Side-chain edits in a minibinder against a bacterial BolA family transcriptional regulator

The site on this bacterial BolA family transcriptional regulator posed a mixed chemical problem. A strand, a helix and adjoining loops presented backbone groups, nonpolar side chains and charges of both signs, all of which an 87-residue binder had to accommodate within one surface. All structures, and all judgments of whether an edit strengthened or weakened binding, came from computation rather than measurement.

Target sequence: MFPLFDEVKDLITTELKDAKVIVSDLTGGGDHLGLMIVSDEFKGKMLLQQHRMVMDILTNKFKEDLHAVQLKTLTFEQAEKQGIALD

Starting binder sequence: SNMEAAILNFIQNPPYGMPENIPDPEAVEREARRLALKVAKRVLKNASPGESDKEIVRRVKREGRKAIQKLIEKELEKVDAAAAAAQ

In silico complex, binder last:
Amino acid sequence: MFPLFDEVKDLITTELKDAKVIVSDLTGGGDHLGLMIVSDEFKGKMLLQQHRMVMDILTNKFKEDLHAVQLKTLTFEQAEKQGIALD
Amino acid sequence: SNMEAAILNFIQNPPYGMPENIPDPEAVEREARRLALKVAKRVLKNASPGESDKEIVRRVKREGRKAIQKLIEKELEKVDAAAAAAQ
């Protein structure tokens, strides 16, 4: 379970180099993930585009290893306004 | 059987990204499970005699994931369109 979380973080930051990624285990079983991804690559993009960017990354690598994923995408400005600690 | 258990698990927990911006995520989750079931029935009905149980499970997961991704994308198109109209 823990290696999957690290693999998801590493994959996302490889494709979105500025990204800060917080992964949570929604069920305790390692198969339902909450992903919060903060990246300025989302700036100026509609929600559909942001979702496609992330899902393309995940489905290319983790087709059968992931189940339901709760996804939150933010720019760094949005994360700051929401008081989200990234470090 | 192992195939039946795998398909049932997929139907109950299909892999998808649920954006936080969806107004009624429970309704979308119900529709996603309905689509997963619909895909599973279609794949099982159309399975060729030479397909292994593993190949059938993979097809169910692949085709189900694609259908659910389209559902989520259509919901996001509505959210994006509503946001654009409100500006």
């Amino acid at each position: 379970m823990f290696p999957l979380f690290d693999e998801v973080k590493d994959l996302i930051t490889t494709e979105l180099k500025d990204a800060k990624v917080i992964v949570s285990d929604l069920t305790g079983g390692g198969d339902h993930l909450g992903l919060m991804i903060v990246s300025d690559e989302f700036k100026g993009k509609m929600l559909l585009q942001q979702h496609r960017m992330v899902m393309d990354i995940l489905t290319n690598k983790f087709k059968e290893d992931l189940h339901a994923v709760q996804l939150k995408t933010l720019t760094f400005e949005q994360a700051e306004k929401q008081g989200i600690a990234l470090d | 059987s192992n195939m039946e258990a795998a398909i049932l698990n997929f139907i109950q927990n299909p892999p998808y990204g649920m954006p936080e911006n969806i107004p009624d995520p429970e309704a979308v989750e119900r529709e996603a499970r309905r689509l997963a079931l619909k895909v599973a029935k279609r794949v099982l009905k159309n399975a060729s005699p030479g397909e292994s149980d593993k190949e059938i499970v993979r097809r169910v997961k692949r085709e189900g994931r694609k259908a659910i991704q389209k559902l989520i994308e259509k919901e996001l198109e509505k959210v994006d369109a509503a946001a654009a109209a409100a500006q």

In the starting model, a short binder strand paired with target Val69 and Leu71, while the binder's third helix lay against the target helix bearing Leu47, Leu48, His51 and Arg52. Each step was made on, and compared with, the best design so far, here called the template.

In step 1, Arg65Asp with Ile72Asp was predicted to be strongly unfavorable. Both positions lay in the third helix, where Arg65 had grazed target Thr59 and Lys63, and Ile72 had rested against target His51. The variant could not be placed reliably on the target. Putting a carboxylate at a packed position was a plausible cause, but the effects of the two edits could not be separated.

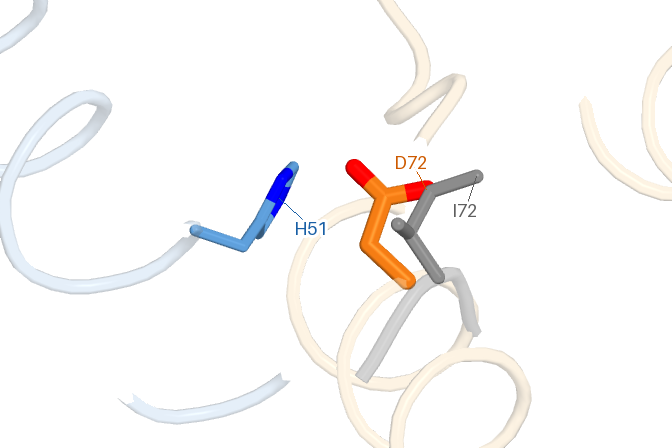
Binder Ile72Asp beside target His51, overlaid on the template pose, with the old side chain gray, the new one orange and target residues blue. Dashes in these pictures mark polar contacts in a single prediction; the text counts only contacts that most of the models share.

In step 2, introducing Asp80Trp was predicted to weaken binding greatly. Asp80, late in the third helix, had contacted target Met46 and Leu47 and hydrogen-bonded to the backbone of Leu47 and Leu48. A small carboxylate suits the exposed amides at the start of a helix. Tryptophan cannot accept such bonds, which may explain why no convincing complex emerged.

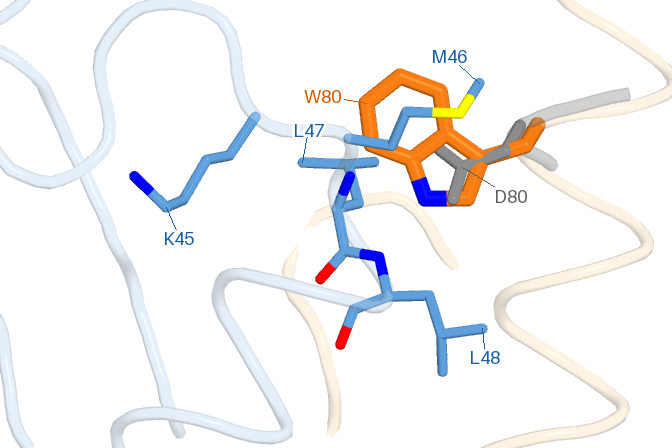
Binder Asp80Trp overlaid on the template pose, with target Lys45, Met46, Leu47 and Leu48.

In the Glu20Arg variant of step 3, modelled recognition of the target was far poorer. Glu20, in the loop after the binder strand, had paired its backbone with target Leu71 and formed a salt bridge with target Lys72. Reversing the charge presumably turned attraction into repulsion, and the binding mode became uncertain.

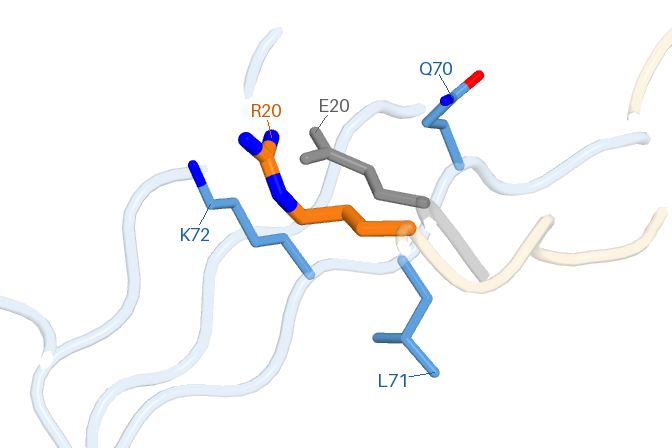
Binder Glu20Arg overlaid on the template pose, with target Gln70, Leu71 and Lys72.

Incorporating Leu76Glu in step 4 sharply reduced predicted affinity. From the third helix, Leu76 had nestled against target Leu47, Leu48 and His51. No dependable arrangement was found with glutamate, probably because this largely nonpolar patch offered little compensation for stripping water from a charge.

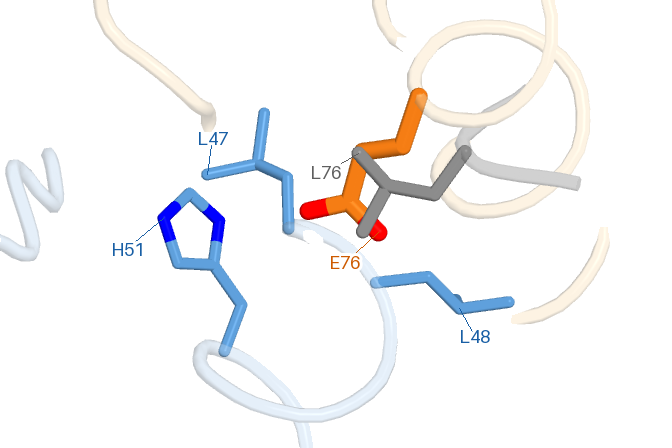
Binder Leu76Glu with target Leu47, Leu48 and His51.

In step 5, Asp80Ile was expected to give a much looser binder than the template. Isoleucine might have seemed suited to target Met46 and Leu47, yet the model settled on no clear complex. This suggested that the hydrogen bonds from aspartate to the target backbone mattered more than added nonpolar surface.

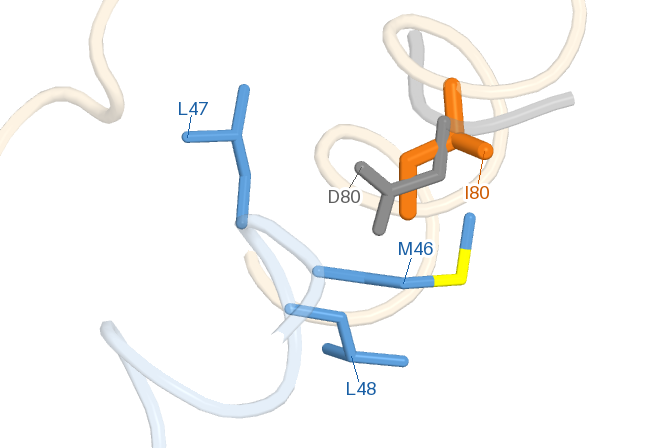
Binder Asp80Ile overlaid on the template pose, with target Met46, Leu47 and Leu48.

In step 6, Asn21Pro was computed to be favorable, and the variant became the template. This binder loop position leaned on target Leu47 both before and after the edit, so the contacts did not explain the gain.

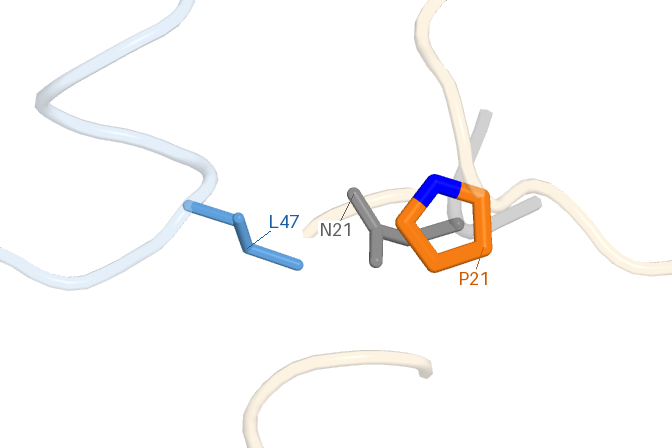
Binder Asn21Pro with target Leu47.

When Met18Phe and Leu76Asp were introduced in step 7, predicted binding weakened greatly. In the binder strand, Met18 had made backbone hydrogen bonds with target Val69 and Leu71, while Leu76 had covered target Leu47, Leu48 and His51. The variant had no well-defined bound position. The result resembled that of the earlier acid at position 76, although phenylalanine may also have contributed.

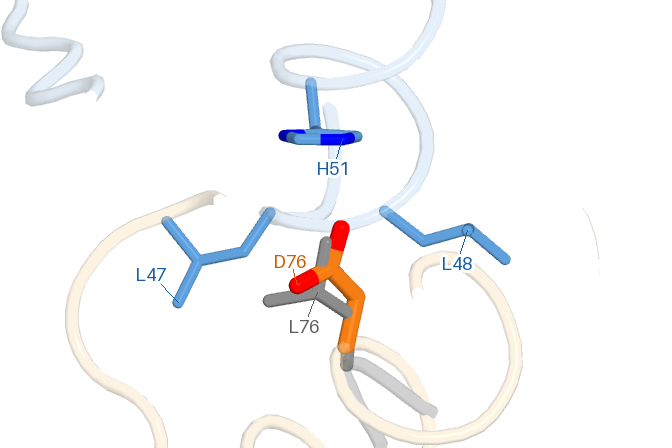
Binder Leu76Asp overlaid on the template pose, with target Leu47, Leu48 and His51.

In the Pro15Phe variant of step 8, predicted recognition was much poorer. Pro15, in the loop leading into the binder strand, had sat against target His67. Phenylalanine may have been too bulky there or left the backbone too flexible, but no trustworthy complex was available to distinguish these possibilities.

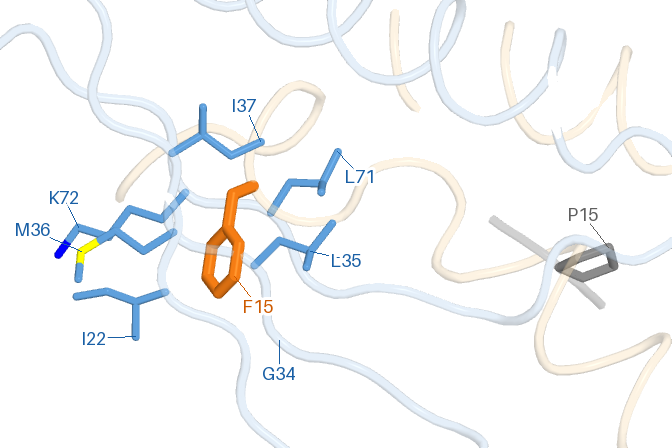
Binder Pro15Phe overlaid on the template pose, with target residues including Ile22, Leu35, Met36, Ile37, Leu71 and Lys72.

Incorporating Arg65Lys in step 9 reduced computed affinity. In the template, Arg65 lay against target Thr59, whereas lysine only brushed target Lys63. Because the charge was conserved, the loss pointed to the longer reach or flat guanidinium group of arginine.

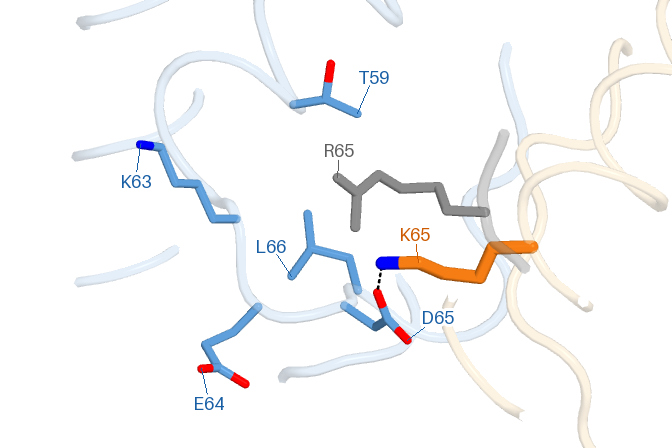
Binder Arg65Lys with target Thr59, Lys63, Glu64, Asp65 and Leu66.

In step 10, Pro15Val with Asp80Phe was predicted to make a far looser binder. The pair removed both the proline beside target His67 and the carboxylate bonded to the backbone of target Leu47 and Leu48, and no credible placement remained. Other single edits at each position had been costly, so either could have been responsible.

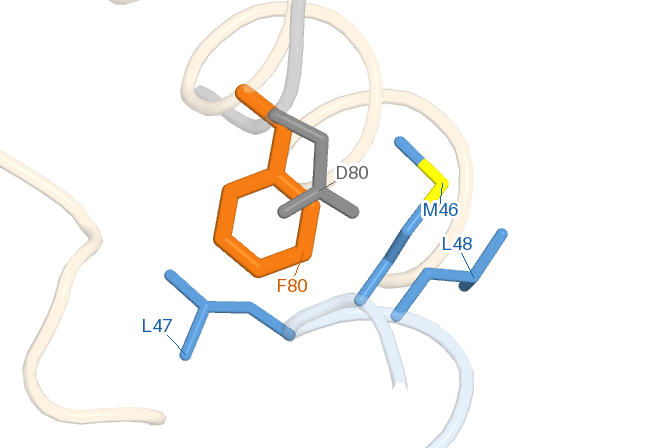
Binder Asp80Phe overlaid on the template pose, with target Met46, Leu47 and Leu48.

In step 11, Tyr16Ile with Glu20Pro was modelled as strongly unfavorable. The backbones of binder Tyr16 and Glu20 had paired with target Val69 and Leu71, respectively, and the variant's bound geometry was unresolved. Proline lacks both an amide hydrogen and a charge to offer target Lys72, making it a reasonable suspect, though this step did not isolate it.

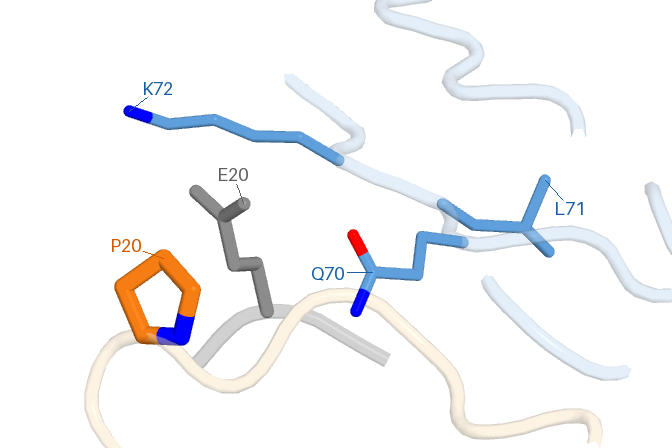
Binder Glu20Pro with target Gln70, Leu71 and Lys72.

With Glu73Thr introduced in step 12, binding was expected to weaken. Glu73, in the third helix, had touched target Leu48 and formed a salt bridge with target Arg52. Threonine kept the Leu48 contact but offered Arg52 only a hydrogen bond, probably an incomplete substitute for the ion pair. Binder Glu77 also lost its contact with Leu48.

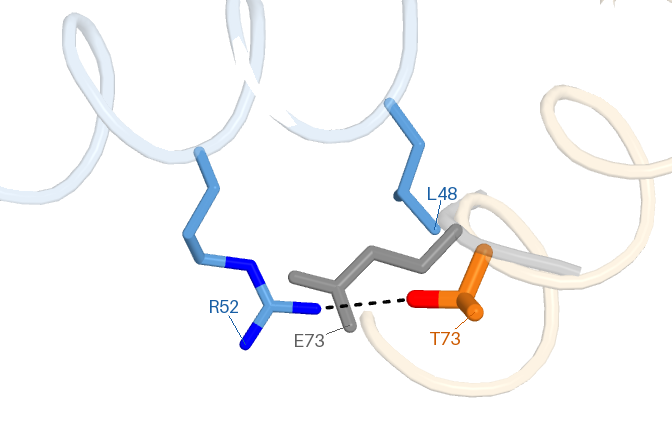
Binder Glu73Thr with target Leu48 and Arg52.

In the step 13 variant, carrying Met18Thr and Arg65Lys, computed recognition was far poorer. Thr18 merely skimmed target Gln70, without the backbone bonds to Val69 and Leu71, and Lys65 again traded target Thr59 for a faint contact with Lys63. Binder Pro15, Tyr16 and Leu76 lost their respective interactions with target His67, Val69 and Leu47, although binder Val79 reached Leu47. Since Arg65Lys alone had cost less, the threonine probably added to the damage by disturbing strand pairing.

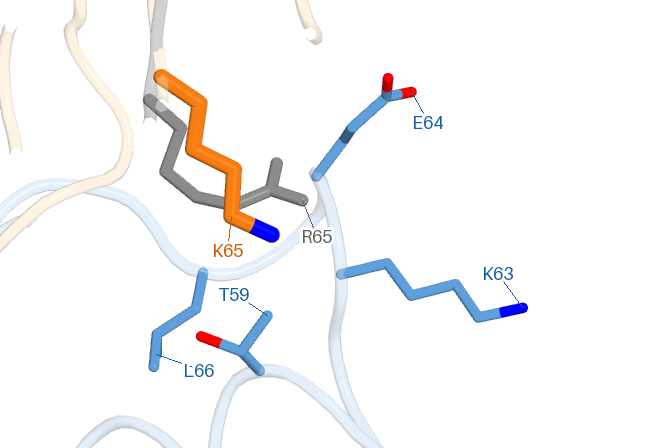
Binder Arg65Lys with target Thr59, Lys63, Glu64 and Leu66.

Incorporating Asp80Leu in step 14 greatly lowered predicted affinity. Leucine resembles aspartate in branching but cannot hydrogen-bond to the backbone of target Leu47 and Leu48, and it yielded no reliable complex. Polarity thus appeared to matter more than shape here.

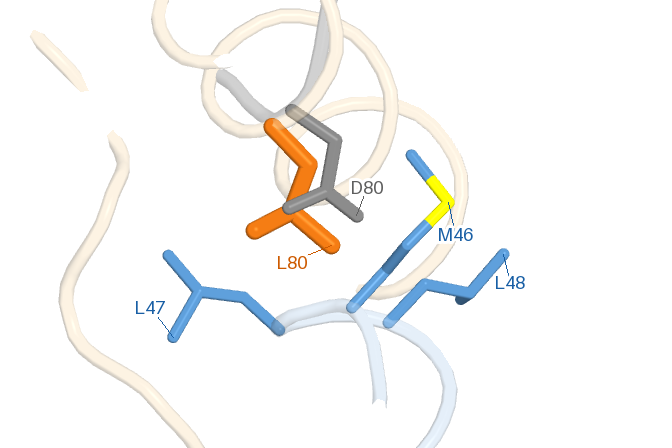
Binder Asp80Leu overlaid on the template pose, with target Met46, Leu47 and Leu48.

In step 15, Glu73Gln was computed to give a much looser binder than the template. Glutamine stayed against target Leu48 but lost the salt bridge to Arg52. It also lacked the hydrogen bond that threonine had made to that arginine, which may explain why the seemingly gentler edit cost more.

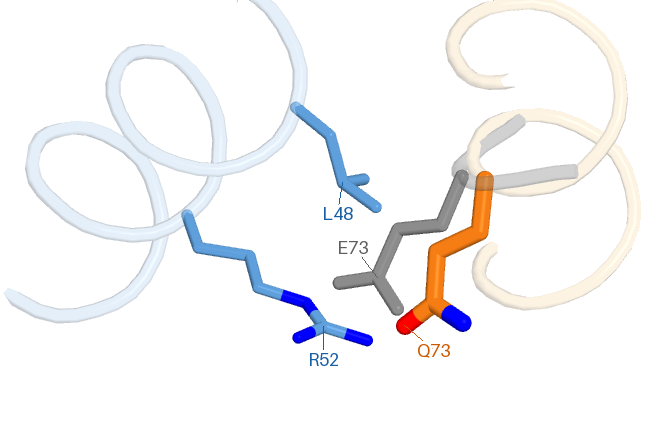
Binder Glu73Gln with target Leu48 and Arg52.

In step 16, Gly17Val was predicted to be favorable and was carried forward. Glycine in the binder strand had scarcely reached target His51, Met55, Val69 and Leu71, whereas valine packed against them all. Binder Val79 also gained contact with target Leu47. Valine, whose branched side chain suits strands, apparently filled a mostly nonpolar hollow between the target's helix and strand.

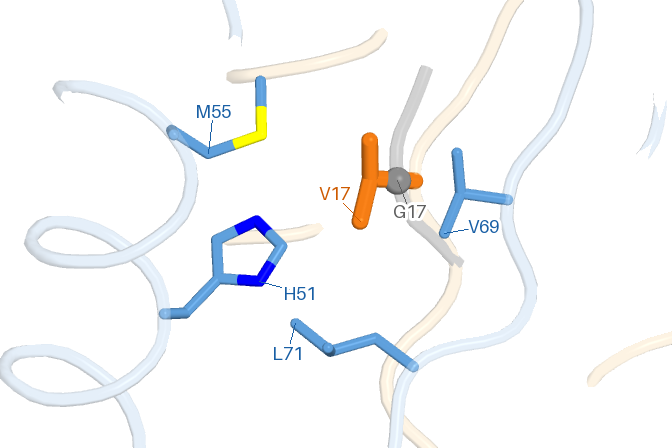
Binder Gly17Val with target His51, Met55, Val69 and Leu71.

When Pro21Glu was introduced in step 17, modelled binding improved, and the variant became the template. Glutamate retained the contact with target Leu47, while binder Met18 lost one with target Gln70, and neither observation accounted for the gain. Attraction to nearby target Lys72 was possible, although no salt bridge from Glu21 appeared at this step. The rigidity of proline was evidently not required.

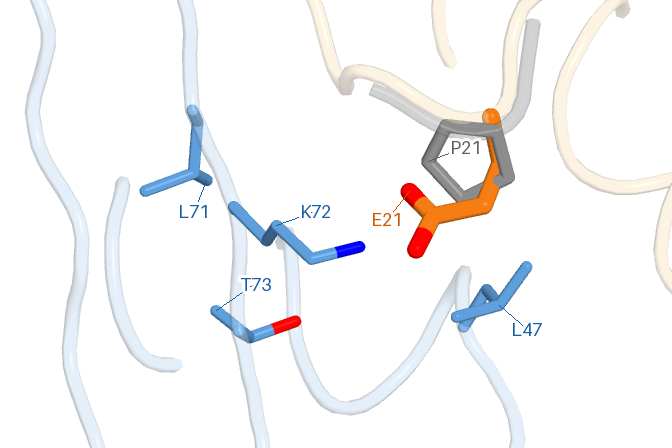
Binder Pro21Glu with target Leu47, Leu71, Lys72 and Thr73.

In the step 18 variant, carrying Tyr16Ile and Ala84Leu, predicted recognition was better, and both edits were kept. Ile16 preserved backbone pairing with target Val69 but gave up tyrosine's backbone bond to His67 and contact with Ala68. Near the end of the third helix, Leu84 reached target Met46, where alanine had made no consistent contact. Binder Val17 also gained target Leu66, while binder Arg58 and Arg62 engaged target Glu64, the latter through a salt bridge. Added nonpolar coverage may have helped, but neither edit was tested alone. The tolerance of isoleucine here strengthened the suspicion against Glu20Pro in step 11.

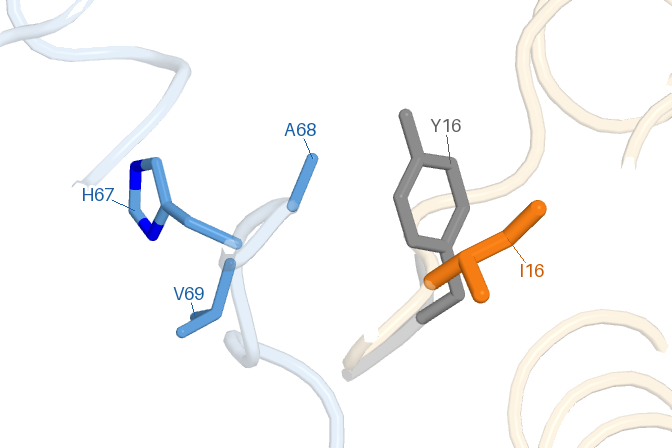
Binder Tyr16Ile with target His67, Ala68 and Val69.

The step 18 variant was the best of the series and ranked far above the start in the predictions. It differed from the start by Tyr16Ile, Gly17Val, Asn21Glu and Ala84Leu. In its confidently modelled interface, Glu21 held the salt bridge to target Lys72, while Glu20 still lay against that lysine and paired with target Leu71.

Final binder sequence: SNMEAAILNFIQNPPIVMPEEIPDPEAVEREARRLALKVAKRVLKNASPGESDKEIVRRVKREGRKAIQKLIEKELEKVDAAALAAQ

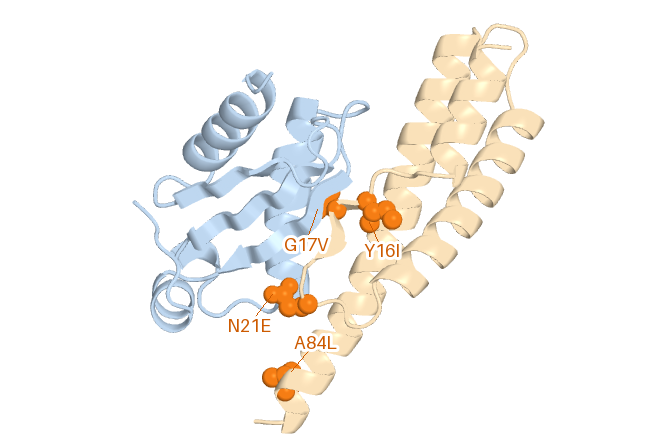
The whole final complex, with the target pale blue, the binder pale orange and the side chains that differ from the start as orange spheres.

Overall, the predictions favored a binder whose backbone at positions 16, 18 and 20 paired with target Val69 and Leu71, with proline retained at 15, methionine at 18, and a compact nonpolar valine at 17 facing target Met55, Leu66, Val69 and Leu71. Along the third helix, they favored nonpolar residues at 72, 76 and possibly 84 against target Met46, Leu47, Leu48 and His51, and aspartate at 80 to bond with the target backbone. The preferred charges were glutamates at 20 and 21 near target Lys72, glutamate at 73 opposite target Arg52, and arginine rather than lysine at 65. The predictions disfavored nonpolar or aromatic residues at 80, acids at 76, charge reversal at 20, neutral replacements at 73 and phenylalanine at 15. Aspartate at 72, threonine at 18 and proline at 20 also appeared best avoided, although that evidence came only from paired edits.